The target is a methyltransferase type 11 domain-containing protein from Actinomycetes.

Target sequence: MPARTAYHDDLGDHFARHAADSPYNAYVDRPAMLDLAGDVTGAKILDVGCGAGHYTAELLDRGAEVVGVDGSAALIRHARARTGGRADLRLHDLEEPLDLPDGAFDGALCALVLHHITRRAQLLGELRRVLRPGGWLLISTTHPTADWVHFGDSYFTDEWVDLPVGGPLSIHYQRATLEMFLTEVLSAGFVLERLIEPVPVPSLREVDPAAYEKLTRRPSFVGVRLLRL

Starting nanobody, numbered sequentially along the chain: EVQLVESGGGLVQPGGSLRLSCAASGFILYAYLMSWVRQAPGKGLEWIGRINSDGIIDYNPSLESLVTISRDNSKNTLYLQMNSLRAEDTATYYCARNNEFGMYGGSGFDYWGQGTTVTVSS

Predicted starting complex, target first:
Amino acid sequence: MPARTAYHDDLGDHFARHAADSPYNAYVDRPAMLDLAGDVTGAKILDVGCGAGHYTAELLDRGAEVVGVDGSAALIRHARARTGGRADLRLHDLEEPLDLPDGAFDGALCALVLHHITRRAQLLGELRRVLRPGGWLLISTTHPTADWVHFGDSYFTDEWVDLPVGGPLSIHYQRATLEMFLTEVLSAGFVLERLIEPVPVPSLREVDPAAYEKLTRRPSFVGVRLLRL
Amino acid sequence: EVQLVESGGGLVQPGGSLRLSCAASGFILYAYLMSWVRQAPGKGLEWIGRINSDGIIDYNPSLESLVTISRDNSKNTLYLQMNSLRAEDTATYYCARNNEFGMYGGSGFDYWGQGTTVTVSS
């Protein structure tokens, strides 16, 4: 069962990241993370938690060679359709060590994934292992200030909480401060090169004017570019 | 001015069928993960199913044989077809836009319609 990620039961796999491309992902996180990646022509990139393949497809169109991994068979199926066989897409439980060679990648992308992982230190260690020296890692996650008011009165907590997503289903989610997030990432042996707090691209205004107004004024995501020395 | 307006509810006999509509305004409906949810009198909320931007539909397994979700992008409208209705299907039916919480498409619900009431009575 690959399904121990964001949800507590077998249907959770369908609801995790496979529904995947909300306007918040498409108009905020993805453009910003792709910009943070820079020129990827000829680079070999690992897409960690590739979902339905939206980031993978963009990286391929920009000339990268992409290997993608995700714990959801349904999402991998959609990613294969989206990418037309141009990427190496594998079903893999991110709570288990990556089945990938040492130093194989120039870069890795872990967009909106890490906060759903229980064994984060293990995953970060594996990402360091599979990146070549001098390779980069991009991580995006929930901005620490964006969600704490939904779960209590205090920013300074690291509790696992359940956010209902409909019916009997919920997202199992760990809250974290900025300090906790950065400490964990840096402790894995990465050097911080850049931190970004993205705002939506202007075209969101045509899709959802209210969301555009909100997200130009309120934090949503935080992204980091890290180096393996 | 995001609005969701359900319609199509009413009184129906057991074994009957009904199609509910949810007209959306203020946003492009197919850009969001959209759900149907119901609440029987005196009961909690029960999720029925959802449809995402790619047209992928997921149902509550206990209801999957009874319902069909669809949408018409040109009318910015979501539908719920219900068949073989029984007394326990009596409820107020809501469409809901999934709440970003604010980060994840598919996390919770940020806008709800006022609901449309379905009564199944012999």

All structures and effects on binding here are computed predictions, not measurements.

In the binder's CDR3, Gly105 has no lasting contact, and Ser107 grazes the target around Pro164. Which way does binding move with Gly105→Pro and Ser107→Ala? Downward, by prediction, so the starting design stays. The variant cannot be placed reliably on the target; perhaps the loop needs glycine's flexibility.

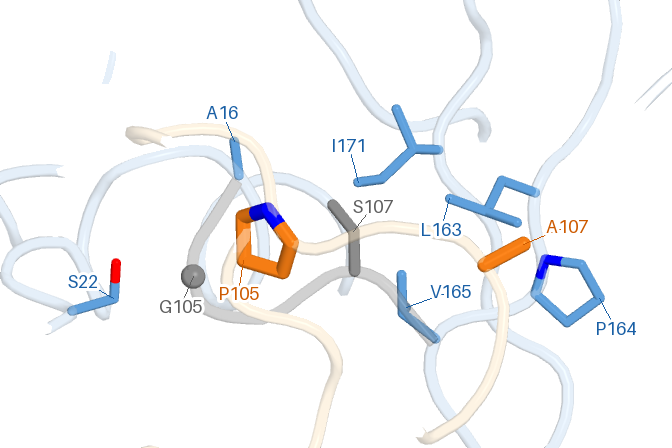
Gly105→Pro and Ser107→Ala laid onto the earlier pose near target Leu163, Pro164 and Val165, with old side chains gray, new ones orange and target residues blue. These views use one predicted model apiece and draw its polar contacts as dashes; the discussion ignores those that don't recur across predictions.

In CDR2, Arg50 hydrogen-bonds to the backbone of target His14 and Phe15, Asp58 bonds to target His18, and both lean on Phe15. Tighter or looser binding after Arg50→His and Asp58→Leu? Much tighter, as modelled, and both mutations carry forward. The binder shifts, setting His50 against target Leu169 and leaving Leu58 without a steady partner. Shedding two charges may suit this partly hydrophobic surface.

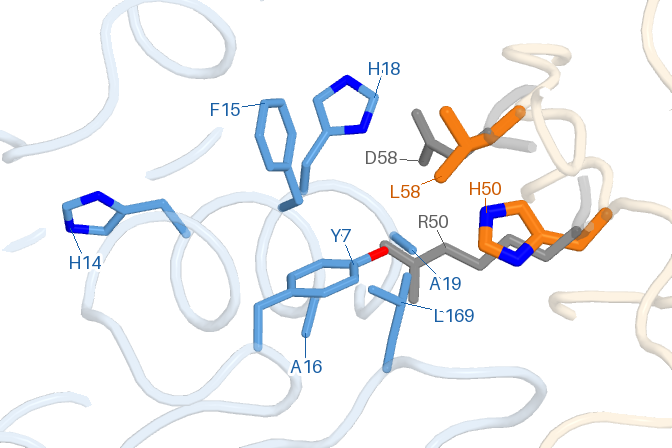
Arg50→His and Asp58→Leu with target His14, Phe15, His18 and Leu169.

CDR3's Tyr104 now holds nothing steadily, and Ser107 brushes target Pro164. Are Tyr104→Gln and Ser107→Glu neutral for binding? Yes, they are predicted to be, and neither is kept. Gln104 only skims target His150, and Glu107 target Pro164 and Gly166, so probably little is lost or gained.

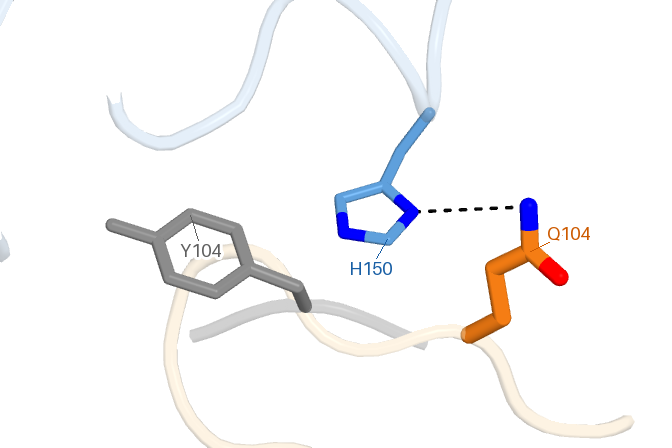
Tyr104→Gln near target His150, with the old binder laid onto the new pose.

CDR1's Phe27 rests on target Asp208, and CDR2's Ser53 grazes target Asp21. Would Phe27→Asn with Ser53→Ala bind more weakly or more strongly than the best design so far? More weakly, the prediction says, so both are dropped. Each keeps its partner and contacts appear elsewhere, which leaves the decline unexplained.

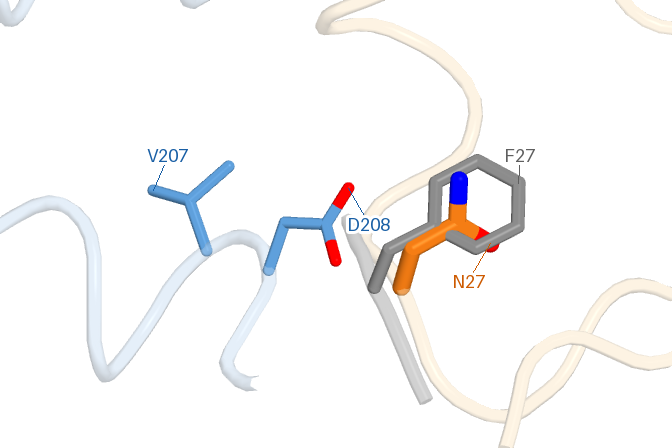
Phe27→Asn beside target Val207 and Asp208.

CDR1's Tyr32 lies against target Pro23 and hydrogen-bonds to Asp208, while CDR3's Glu100 bonds to target Ser22. Does Tyr32→Arg with Glu100→Asp outperform the best design so far? No, its computed binding is weaker. Arg32 keeps Pro23 and forms a salt bridge with Asp208, while Asp100 trades Ser22 for target Tyr24. The charge pair may not repay the lost ring and Ser22 bond.

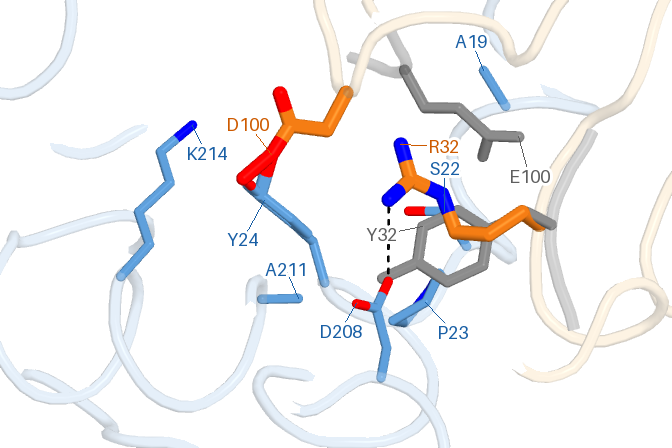
Tyr32→Arg and Glu100→Asp with target Ser22, Pro23, Tyr24 and Asp208.

In CDR3, Ser107 brushes target Pro164 and Phe109 covers target Gly166. In which direction do Ser107→Phe and Phe109→Gln take binding? Downward: predicted binding deteriorates. In a shifted pose, Gln109 bonds to the backbone of target Val165, and Phe107 makes only glancing contact. A flat ring at 109 may fit better over glycine, which has no side chain in the way.

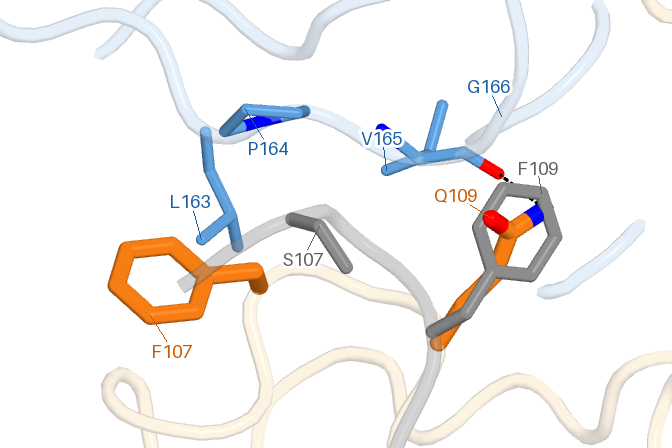
Ser107→Phe and Phe109→Gln along target Leu163 to Gly166, with the old binder laid onto the new pose.

The binder's Leu58 lacks a steady partner, and CDR3's Gly108 skims target Pro164 to Gly166. Tighter or looser after Leu58→Val and Gly108→Leu? Far looser, by prediction, and no dependable pose emerges. A side chain at 108 plausibly crowds this stretch, though its effect is not isolated.

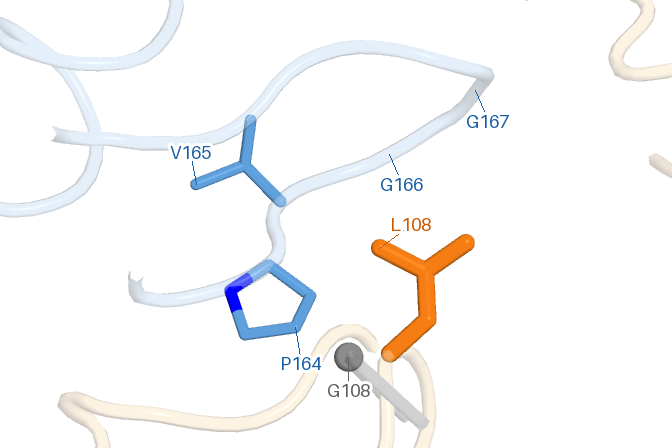
Gly108→Leu beside target Pro164 to Gly167.

The binder's Ser53 lightly meets target Asp21, as CDR3's Asn99 does target Pro164 and Val165. Is Ser53→Arg with Asn99→Ile a neutral change? No, it is predicted to be very detrimental. The variant's placement is uncertain, so contacts cannot say why; there may be too little room for the added bulk.

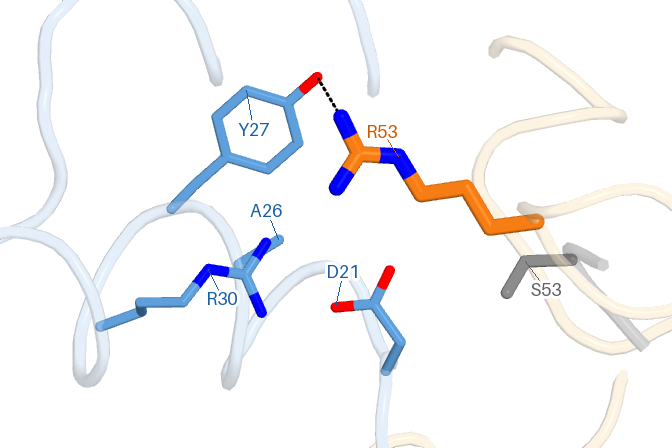
Ser53→Arg with target Asp21, Tyr27 and Arg30.

CDR3's Asn98 hydrogen-bonds to the backbone of target Val165, and Glu100 to target Ser22. Would Asn98→Phe with Glu100→Arg weaken or strengthen binding? Probably neither: the predictions are roughly equal, and the pair is not kept. The binder moves, Phe98 nestles among target Phe15, Ala19, Val165 and Ile171, and Arg100 bonds to target His115 and Thr142. These gains seem to offset the losses.

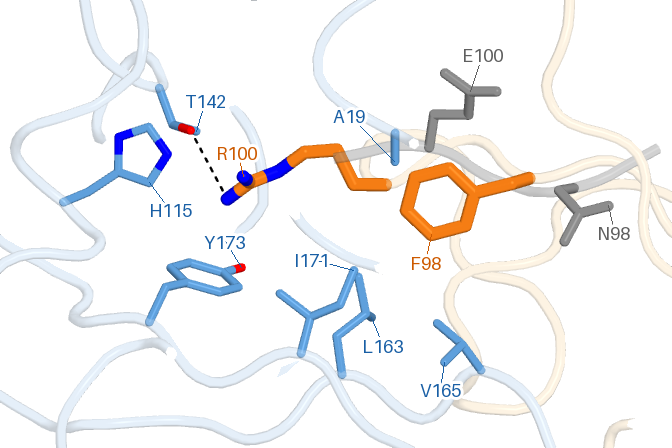
Asn98→Phe and Glu100→Arg with target Ala19, His115, Thr142, Val165 and Ile171.

The binder's Tyr32 still holds target Pro23 and Asp208, and Asn98 the backbone of target Val165. Does Tyr32→Leu with Asn98→Leu outperform the best design so far? No, its modelled binding falls far short. In an altered pose, Leu32 meets only Asp208, and Leu98 grazes target His18 and Gly166. Leucine side chains cannot hydrogen-bond, and here they apparently offer little packing in return.

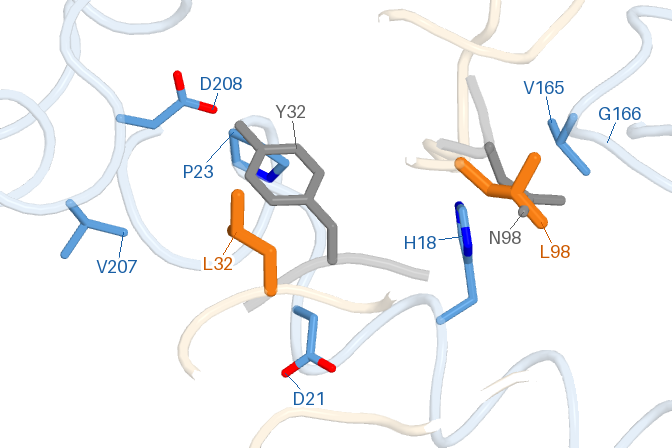
Tyr32→Leu and Asn98→Leu with target His18, Pro23, Val165 and Asp208.

CDR3's Phe101 just reaches target His115, Thr142, Leu163 and Ile171, while Tyr104 remains unengaged. Which way does binding go with Phe101→His and Tyr104→Phe? Upward: predicted binding improves, making this the best design so far. His101 bonds to target Ser22 and lies against Tyr24. Phe104 makes a backbone hydrogen bond to target His150 and rests on Lys214, Leu215 and Arg218. Either new anchor could account for the gain.

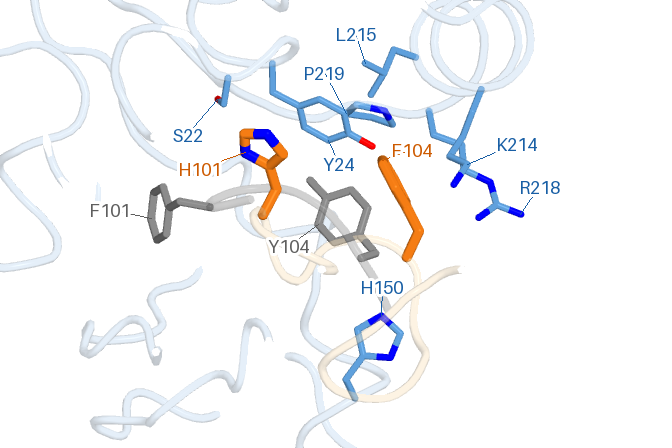
Phe101→His and Tyr104→Phe with target Ser22, Tyr24, His150, Lys214 and Leu215.

With Phe104 so anchored, CDR1's Ile28 sits on target Val207, their backbones hydrogen-bonded. Tighter or looser after Ile28→Tyr and Phe104→Thr? Looser, as computed, so this step is discarded. Tyr28 keeps Val207 and adds target Glu206, but Thr104 merely brushes target His150 and Lys214. Losing the ring's packing is the likelier cause.

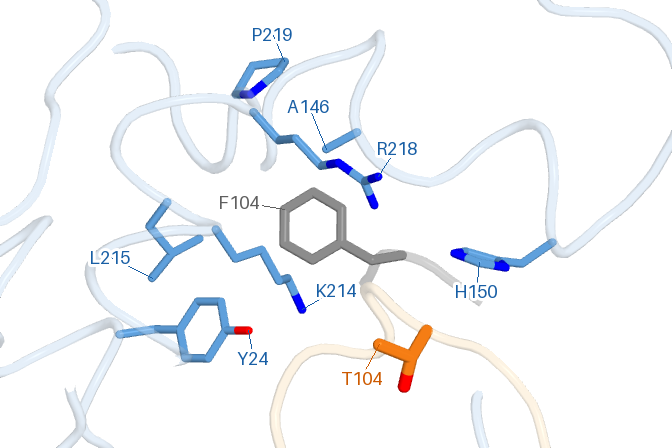
Phe104→Thr with target His150, Lys214, Leu215 and Arg218.

The binder's Ile28 still holds target Val207, Phe104 lies by target His150 and Lys214, and CDR3's Asp110 has no regular partner. Are Ile28→Lys, Phe104→Tyr and Asp110→Glu neutral together? No, they are predicted to be beneficial, and all three carry forward. The pose changes, with Lys28 preserving the Val207 contacts and Tyr104 settling on target Asp147, His150, Phe151 and Leu163. Glu110 forms a salt bridge with Lys214, perhaps thanks to its longer reach, and the binder's Asp54 forms another with target Arg82. No single mutation can take the credit.

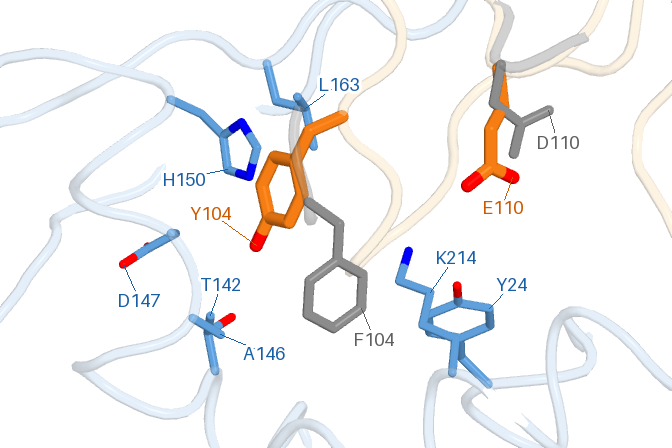
Phe104→Tyr and Asp110→Glu with target Asp147, His150, Leu163 and Lys214, the old binder laid onto the new pose.

In CDR3, Asn98 bonds to target Val165, while Glu100 and Met103 touch target Ser22 and Tyr24, respectively. Would Asn98→Tyr, Glu100→His and Met103→Ala make binding weaker or stronger? Much weaker, by prediction. Tyr98 fills the patch around target Phe15 and Val165, His100 bonds to the backbone of target Ala19, and Ala103 keeps Tyr24. But the binder shifts, and its 98 and 99 lose their bonds to target Val165 and Pro164. Since Phe98 was tolerated earlier, a ring there seems an incomplete explanation.

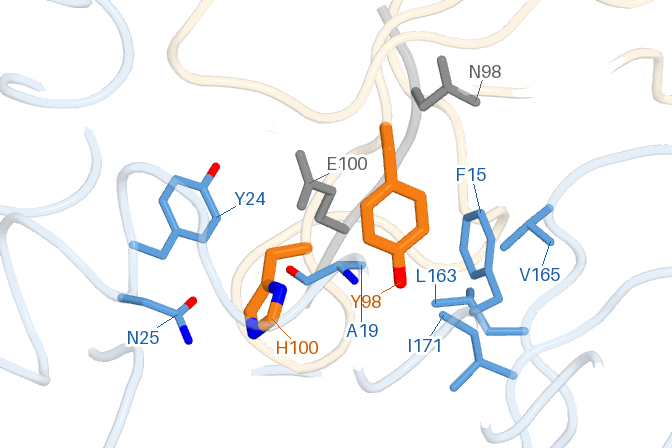
Asn98→Tyr and Glu100→His with target Phe15, Ala19, Tyr24 and Val165.

The binder's Lys28 and Gly108 pair backbone to backbone with target Val207 and Gly166, respectively, and Glu100 touches target Ser22. Do Lys28→Met, Glu100→Asn and Gly108→Gln outperform the best design so far? No, expected binding is far poorer. Met28 retains Val207, Asn100 bonds to the backbone of target Ala19, and Gln108 to that of Gly166 and Gly167. Making room for glutamine may be why the pose moves and the binder's Asn98 releases target Val165.

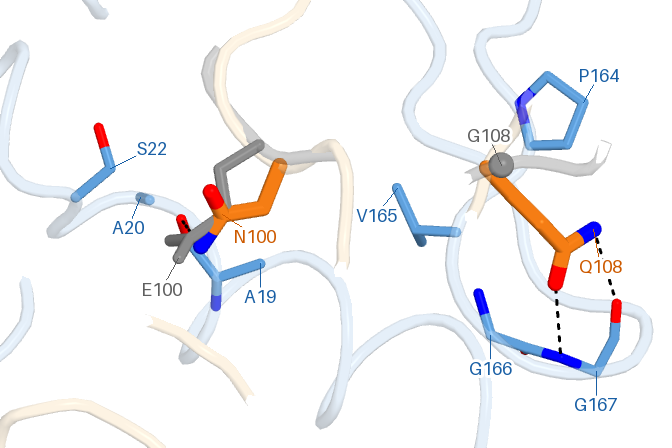
Glu100→Asn and Gly108→Gln with target Ala19, Ser22 and Pro164 to Gly167.

The binder's His50 now rests on target His18, and Gly108 pairs with target Gly166. Where do His50→Thr and Gly108→Arg send binding? Sharply downward, as modelled. Arg108 keeps the backbone bond, but the binder shifts: Thr50 meets target Phe15, Asn52 loses target His18 and Ala20, and Leu58 loses target His14. Either mutation could have unseated CDR2.

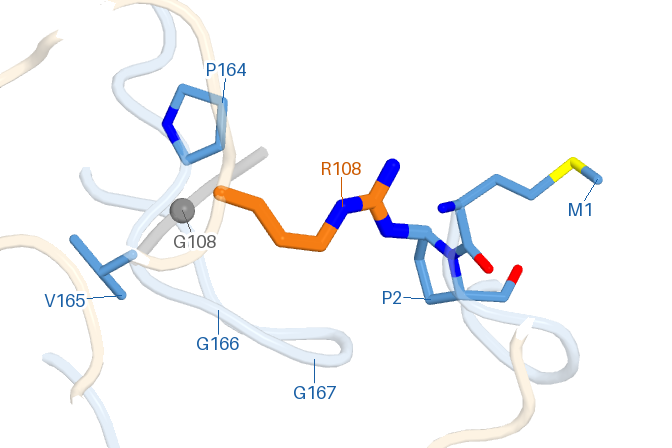
Gly108→Arg with target Met1, Pro2 and Pro164 to Gly167.

The best design overall carries Ile28→Lys, Arg50→His, Asp58→Leu, Phe101→His and Asp110→Glu, with tyrosine back at 104. It is predicted to bind far better than the start, through a confidently modelled interface.

Its sequence: EVQLVESGGGLVQPGGSLRLSCAASGFKLYAYLMSWVRQAPGKGLEWIGHINSDGIILYNPSLESLVTISRDNSKNTLYLQMNSLRAEDTATYYCARNNEHGMYGGSGFEYWGQGTTVTVSS

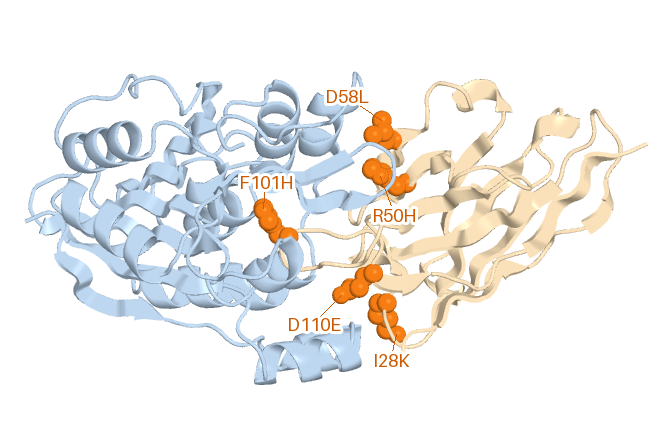
The final complex, with the target pale blue, the binder pale orange and side chains that differ from the start as orange spheres.

Against this target, the predictions favor aromatic residues at binder positions 27 and 32, which surround target Asp208 together with the binder's Arg97. Position 28 holds target Val207 through its backbone with every side chain tried. In CDR2, they favor His50 and Leu58 over the charged pair, facing the target helix at His14 and His18, with acidic Asp54 opposite target Arg82.

In CDR3, they favor a polar ring at 101, ending up by target His115 and His116, an aromatic ring at 104 by target His150, and glutamate at 110 for target Lys214. Along target Pro164 to Gly166, the preferred arrangement has hydrogen-bonding asparagines at binder 98 and 99, glycine at 108 and phenylalanine at 109. The predictions argue against removing rings that are already engaged, and most consistently against a bulky side chain at 108: every such variant fares far worse, though each also carries other mutations.